Tuning a minibinder against a Mytilus CARD domain-containing protein

The starting design is an 81-residue minibinder, a strand followed by three helices, set against a CARD domain-containing protein from Mytilus. All structures and outcomes here are computed, so the rankings reflect predicted interfaces and no measured affinity.

Target sequence, possibly one domain of the protein: MAETNKRIEKCLSFIKDNLTHVDSVVDKLIESDVIPMTERDSIVSKPLEREQIQSLLDVVTRKQKGDVFLAALVETKNEHVAVQIKSVKLSGEMETLGRSPTYSLTDRNVSIFITSH

Starting binder: QEITINLDNLDDILKQVDKLLSFLEKKYGPKLVKKIEKLYESLKEAIEEAKKNKDEKAIKRVKFLIHIIKEIIKEKIKELQ

Folding the sequences together gives this model.
Amino acid sequence: MAETNKRIEKCLSFIKDNLTHVDSVVDKLIESDVIPMTERDSIVSKPLEREQIQSLLDVVTRKQKGDVFLAALVETKNEHVAVQIKSVKLSGEMETLGRSPTYSLTDRNVSIFITSH
Amino acid sequence: QEITINLDNLDDILKQVDKLLSFLEKKYGPKLVKKIEKLYESLKEAIEEAKKNKDEKAIKRVKFLIHIIKEIIKEKIKELQ
Repeated sequence: MAETNKRIEKCLSFIKDNLTHVDSVVDKLIESDVIPMTERDSIVSKPLEREQIQSLLDVVTRKQKGDVFLAALVETKNEHVAVQIKSVKLSGEMETLGRSPTYSLTDRNVSIFITSH
Repeated sequence: QEITINLDNLDDILKQVDKLLSFLEKKYGPKLVKKIEKLYESLKEAIEEAKKNKDEKAIKRVKFLIHIIKEIIKEKIKELQ
């Protein structure tokens, strides 16, 4: 119930750094009645994308609509953000924060070990 | 056996993932590949966007999707053991 909202609040920086297609996300949240049409202009008029993302996150968390937000992310080419939010461990959050955003960006290879037999 | 996906060349990523998926289908059957089919389509779209725009967020999405696919493969292989 509130756990998704808490997970969102614990990775705000990740969301602001990685959320893309912000106009599409806002439109999905309007379609889902999370963002009223009257607030659309105040969100999309902000000059920095990071401010637009913060403004939409303020609405999502205020209304406790984190699960609707996750669905919107999947529908708007933000499935990587949805997966990260779902992977946040509320008891282990501090350990996860130290590892995730920087390491993924610098990797040149991804290795997968498969047992032969 | 270690299968490595090099992330430096966007054009080569799909070829490497295709080879990986073909290998996994032969070794573990089609269910594993079907489970990641949606993410594979998302990866294809992300690569095309990254090639077109060359922006940092689009490239990050490509890399993140590959890591997600890796984790799902690892998790499913453990279940098949």

The binder's strand pairs through its backbone with the target's tail, from Arg108 to Ile114, and its helices cover that tail's Val110, Ile112 and Ile114. The third helix also lies against the target's helical body, placing binder Phe64 on target Phe14 and His80. Binder Lys57 and Arg61 form salt bridges with target Glu49 and Glu79, respectively. Each variant is compared with the baseline, the best design so far, and every swap is in the binder.

The swap p.Lys60Glu ranks lower. Binder Lys60, on the third helix, rests against target Leu105, whereas the glutamate variant cannot be placed reliably. A new carboxylate near target Asp17 may be unwelcome.

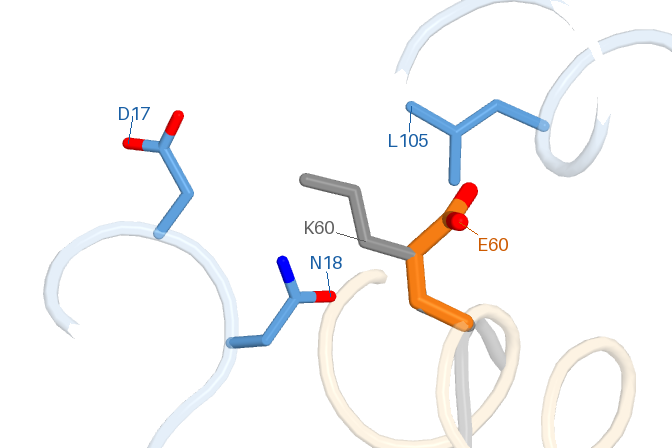
The p.Lys60Glu swap, overlaid on the earlier pose near target Asp17, Asn18 and Leu105, with the old side chain gray, the new orange and target residues blue. The close-ups each come from a single predicted structure, whose polar contacts are dashed; the description keeps to bonds found in a majority of the models.

Combining p.Ile3Lys with p.Lys70Gln is predicted to destabilize the complex. Binder Ile3 sits in the paired strand against target Ile114, while binder Lys70 lies across the tail and hydrogen-bonds to the target's Ser111 backbone. No dependable pose emerges, and either swap could be disturbing the hold on the tail.

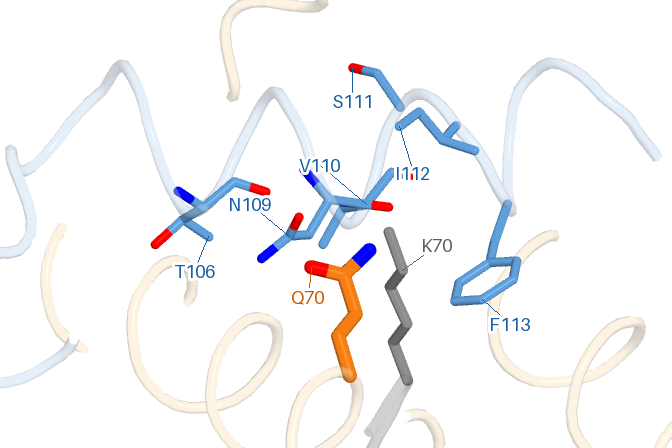
The p.Lys70Gln swap beside target Val110, Ser111 and Ile112.

The variant p.Phe64Trp ranks higher and becomes the baseline. The indole keeps the contacts with target Phe14 and His80, reaches target Gln84, Arg99, Ser100 and Pro101, and hydrogen-bonds to target Asn18. A better fit to this partly aromatic patch plausibly outweighs losing binder Asp8's salt bridge to target Arg108 and binder Lys60's contact with target Leu105.

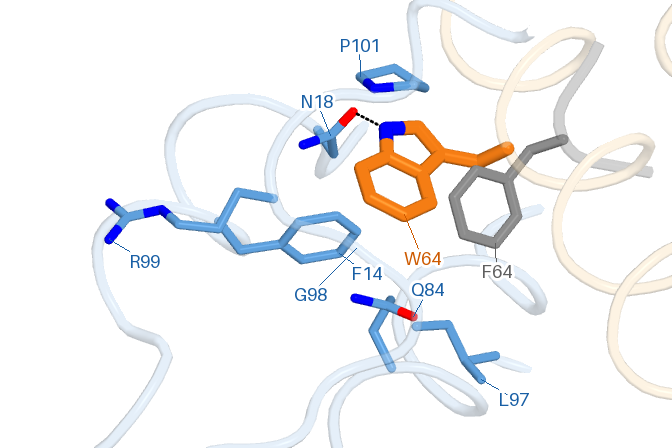
The p.Phe64Trp swap among target Phe14, Asn18, Gln84, Arg99 and Pro101.

Together, p.Lys63Pro and p.Leu65Trp rank far lower. In the baseline, these third-helix residues touch target Pro101 and His80, respectively; the variant has no trustworthy placement. Proline may break the helix and tryptophan may crowd the interface, but their effects cannot be separated.

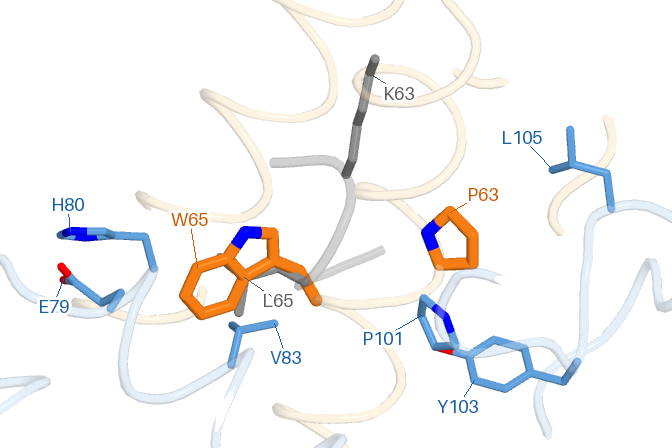
The p.Lys63Pro and p.Leu65Trp swaps near target Glu79, His80, Pro101 and Tyr103.

On the second helix, p.Ser42His is predicted to destabilize the complex greatly. The small serine sits against target Glu79 and hydrogen-bonds to it. With histidine the docking becomes uncertain, perhaps because a ring cannot fit where a hydroxyl does.

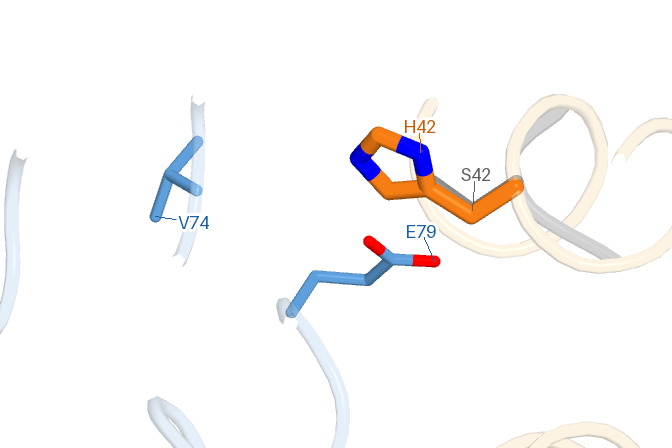
The p.Ser42His swap, overlaid on the earlier pose near target Val74 and Glu79.

The pair p.Glu49His and p.Lys63Met ranks much lower. Binder Glu49, on the second helix, hydrogen-bonds to target His21, and binder Lys63 touches target Pro101. Losing that hydrogen bond could matter, though without a credible model of the variant neither swap can be singled out.

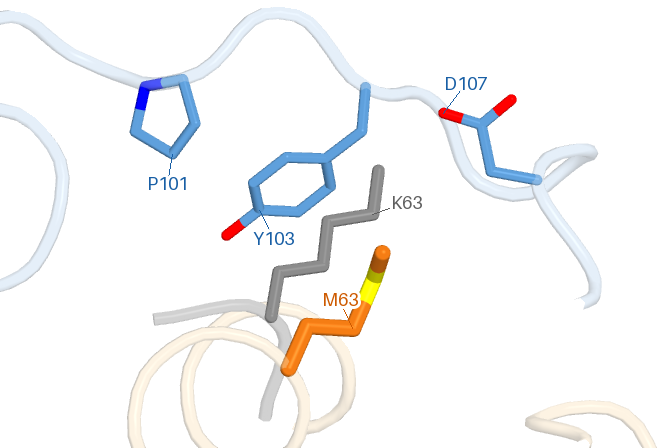
The p.Lys63Met swap near target Pro101, Tyr103 and Asp107.

A variant carrying p.Glu49Ala and p.Glu71Ala ranks far lower, with no settled pose. Alanine cannot make the side-chain bond to target His21, while binder Glu71, on the third helix, has no consistent partner in this baseline. Suspicion falls on binder position 49 again, although it has not been changed alone.

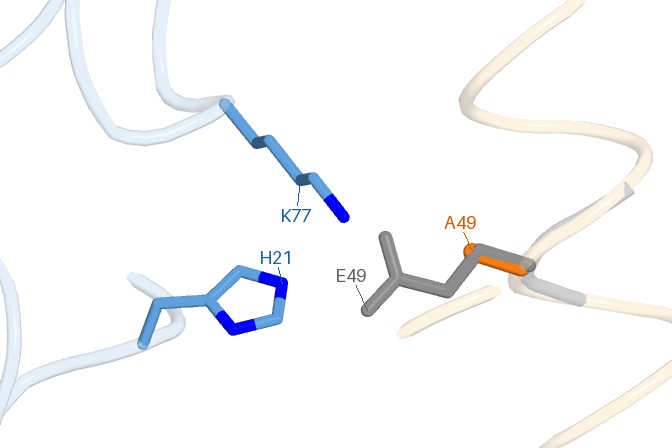
The p.Glu49Ala swap, overlaid on the earlier pose near target His21 and Lys77.

The combination of p.Asn6Asp and p.Lys60Arg is predicted to stabilize the complex, and both carry forward. On the strand, asparagine has no lasting contact and aspartate only grazes target Arg108 and Asn109. Arginine settles against target Leu105, where lysine merely brushes target Asp17 and Asn18, and binder Asp8 regains its salt bridge. Given the earlier glutamate result, position 60 may favor a long cation, but the gain belongs to the pair.

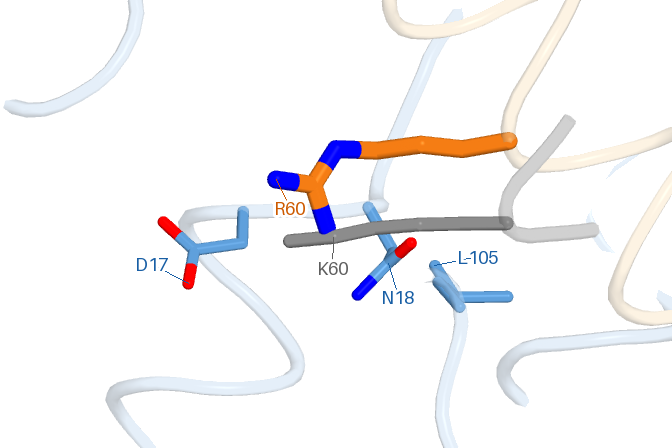
The p.Lys60Arg swap beside target Asp17, Asn18 and Leu105.

With p.Arg61Lys and p.Trp64Glu, the design ranks far lower. Binder Arg61 lies against target Lys77 and His80, bonding to the former's backbone and pairing with target Glu79; binder Trp64 now also touches target Tyr103 and Leu105. The variant's placement is unresolved. Lysine may not reproduce arginine's bonding geometry, and glutamate would put a charge in a largely hydrophobic patch.

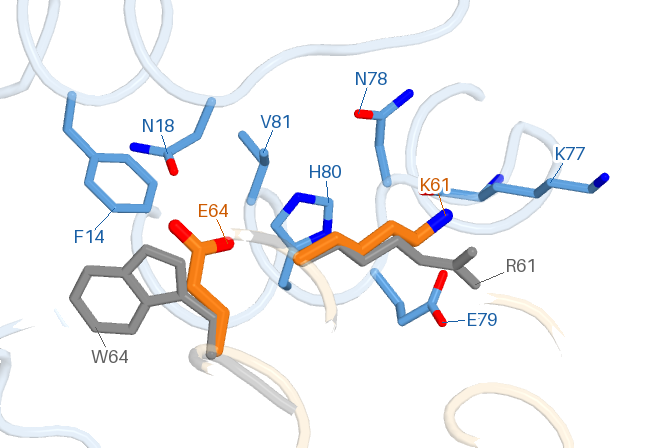
The p.Arg61Lys and p.Trp64Glu swaps, overlaid on the earlier pose near target Phe14, Lys77, Glu79 and His80.

Introducing p.Leu39Phe with p.Glu71Asp gives a variant that ranks higher and takes over as baseline. On the second helix, leucine scarcely reaches target Glu79, whereas phenylalanine rests on it and on target Val83. At binder position 71, simple contact with target Tyr103 becomes a hydrogen bond. Either could help, even as binder Trp64 loses touch with target Gln84.

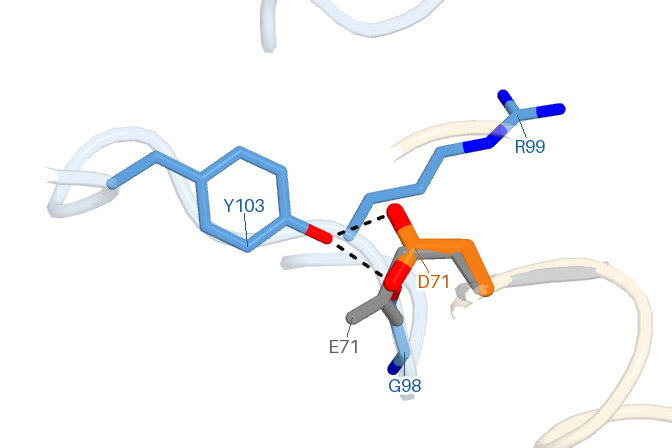
The p.Glu71Asp swap near target Gly98, Arg99 and Tyr103.

The swaps p.Leu7Arg and p.Gln81Asn leave the ranking about level and are not kept. Binder Leu7, just past the strand, touches target Arg108 through Val110; arginine holds no steady contact, nor does either residue at binder position 81. The pose shifts and some strand pairing disappears, while binder Arg60 gains a bond to the target's Asp17 backbone. These contacts do not readily explain the level result.

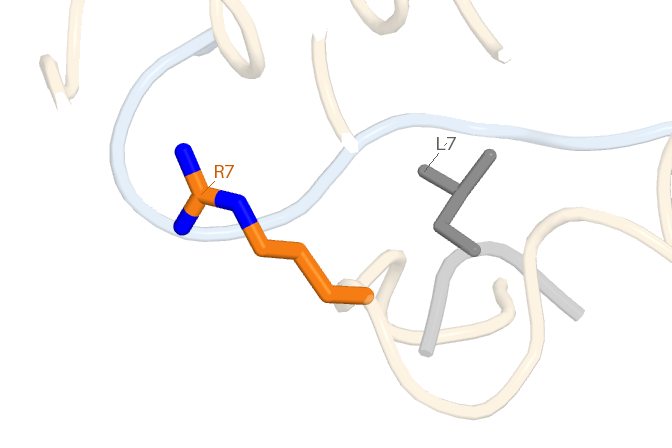
The p.Leu7Arg swap, with the earlier binder overlaid on the new pose.

Alone, p.Arg61Tyr is predicted to destabilize the complex severely, and no convincing pose remains. Tyrosine cannot supply arginine's salt bridge to target Glu79. Alongside the lysine-bearing variant, this suggests that both the charge and the shape of the guanidinium group matter.

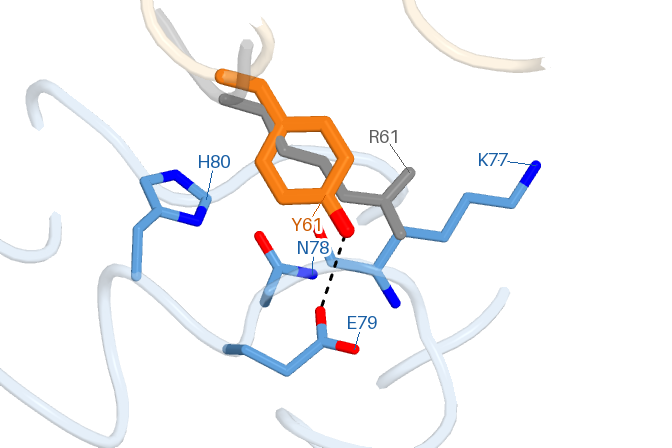
The p.Arg61Tyr swap beside target Lys77, Asn78, Glu79 and His80.

The variant with p.Glu45Asp and p.Trp64Ile ranks higher and becomes the baseline. On the second helix, aspartate preserves glutamate's salt bridge to target Lys77. Isoleucine gives up the indole's hydrogen bond and its contact with target Leu105, yet nestles against target Phe14, Asn18, His80 and Tyr103. Binder Arg60 now bonds to that Asn18, and binder Leu65 and His67 meet target His80 and Val110, respectively. Hydrophobic fit may count for more than bulk at position 64, though neither swap is isolated.

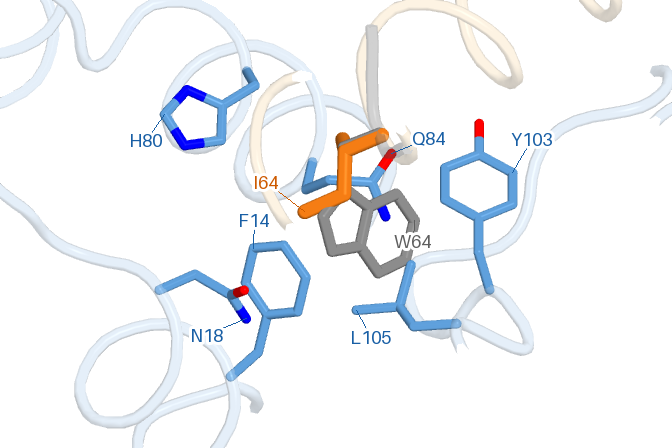
The p.Trp64Ile swap among target Phe14, Asn18, His80 and Tyr103.

Pairing p.Ile36Val with p.Lys70Ala makes little difference to the ranking, so the baseline stays. Binder position 36, on the second helix, has no regular target contact either way. Alanine keeps lysine's contact with target Ile112 but loses target Val110 and the Ser111 backbone bond. Binder Lys74 picks up that bond, which may compensate.

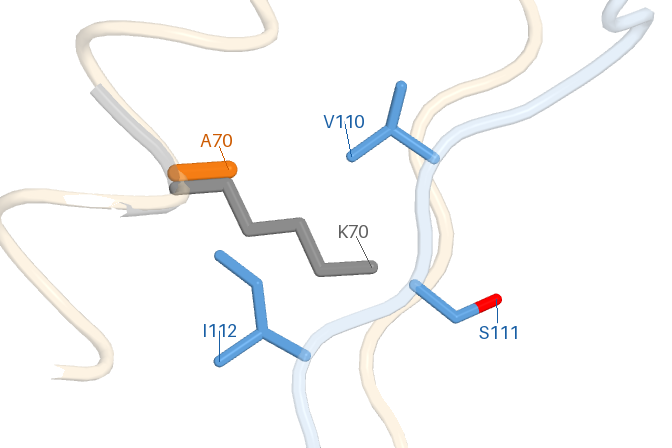
The p.Lys70Ala swap beside target Val110, Ser111 and Ile112.

The variant bearing p.Glu2Leu and p.Lys35Glu ranks about the same and is set aside. Binder position 2 trades a hydrogen bond to target Ser111 for nonpolar contact with target Phe113, perhaps an even exchange. Binder position 35, on the second helix, finds no steady partner with either charge.

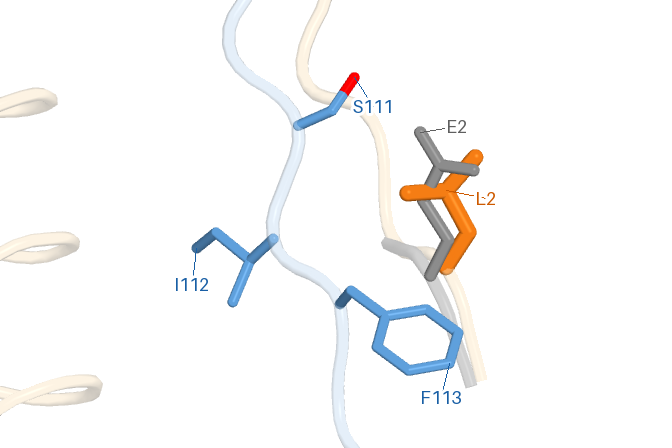
The p.Glu2Leu swap near target Ser111, Ile112 and Phe113.

With p.Phe23Ile and p.Val62Ala, predicted stability is essentially unchanged, and neither is retained. On the first helix, isoleucine only skims target Ile114, which phenylalanine leans on, and binder Ile77 loses that contact too. Binder Leu20 now meets target Ile112 and Ile114, possibly filling in. Binder position 62 has no persistent target contact before or after.

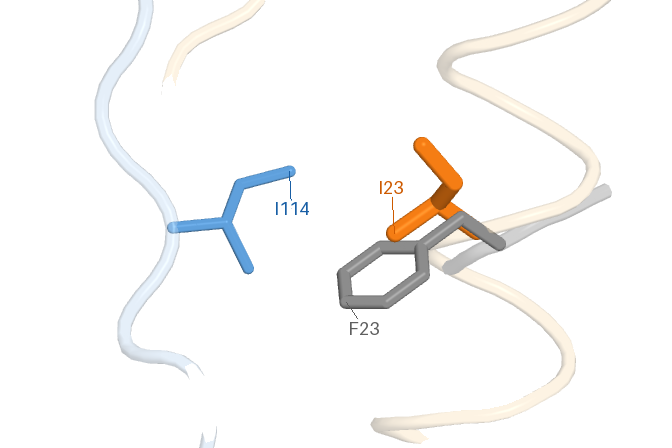
The p.Phe23Ile swap next to target Ile114.

The swap p.Lys57Trp ranks far lower. Binder Lys57 runs along target Asn18 through Thr20, bonds to the backbone of target Lys16 and Leu19, and pairs with target Glu49. The variant cannot be docked with confidence, probably because a bulky, neutral indole cannot replace the ammonium group in this polar site.

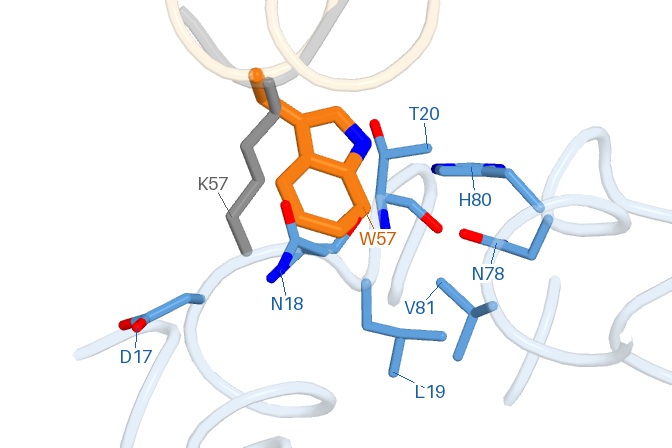
The p.Lys57Trp swap, overlaid on the earlier pose near target Asn18, Leu19 and Thr20.

The best design overall carries p.Asn6Asp, p.Leu39Phe, p.Glu45Asp, p.Lys60Arg, p.Phe64Ile and p.Glu71Asp. It ranks far higher than the start, and its interface is predicted with confidence.

Final binder: QEITIDLDNLDDILKQVDKLLSFLEKKYGPKLVKKIEKFYESLKDAIEEAKKNKDEKAIRRVKILIHIIKDIIKEKIKELQ

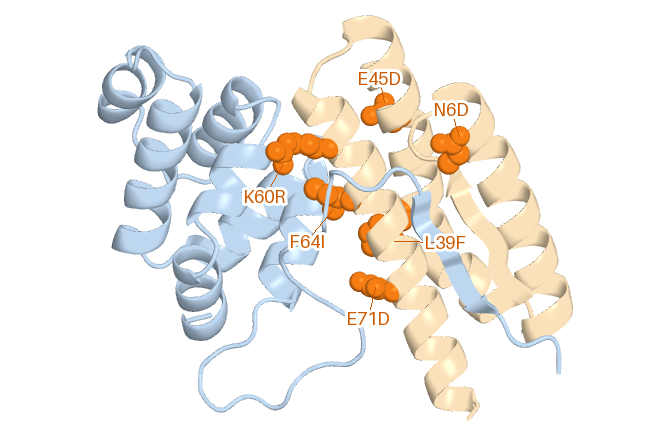
The final complex, with the target pale blue, the binder pale orange and side chains that differ from the start as orange spheres.

For this target, the predictions favor a binder that engages both the helical body and the tail. On the binder's third helix, that means Lys57 and Arg61 for target carboxylates and backbone, arginine at 60, and a well-fitting hydrophobe such as isoleucine at 64, supported by Leu65 and Ile68. On its second helix, they favor a small Ser42 beside target Glu79 and probably Glu49 facing target His21. Binder Phe39, Asp45 and Asp71 suit target Val83, Lys77 and Tyr103, respectively, though each, like Arg60 and Ile64, arrives with another swap. Along the tail, the favored design keeps strand pairing and nonpolar cover, with some latitude at binder positions 2, 7, 23 and 70. The predictions argue against an acid at binder position 60, histidine at 42 and aromatic replacements at 57 or 61; less directly, they also discourage proline in the third helix and a charge in the hydrophobic seat at 64.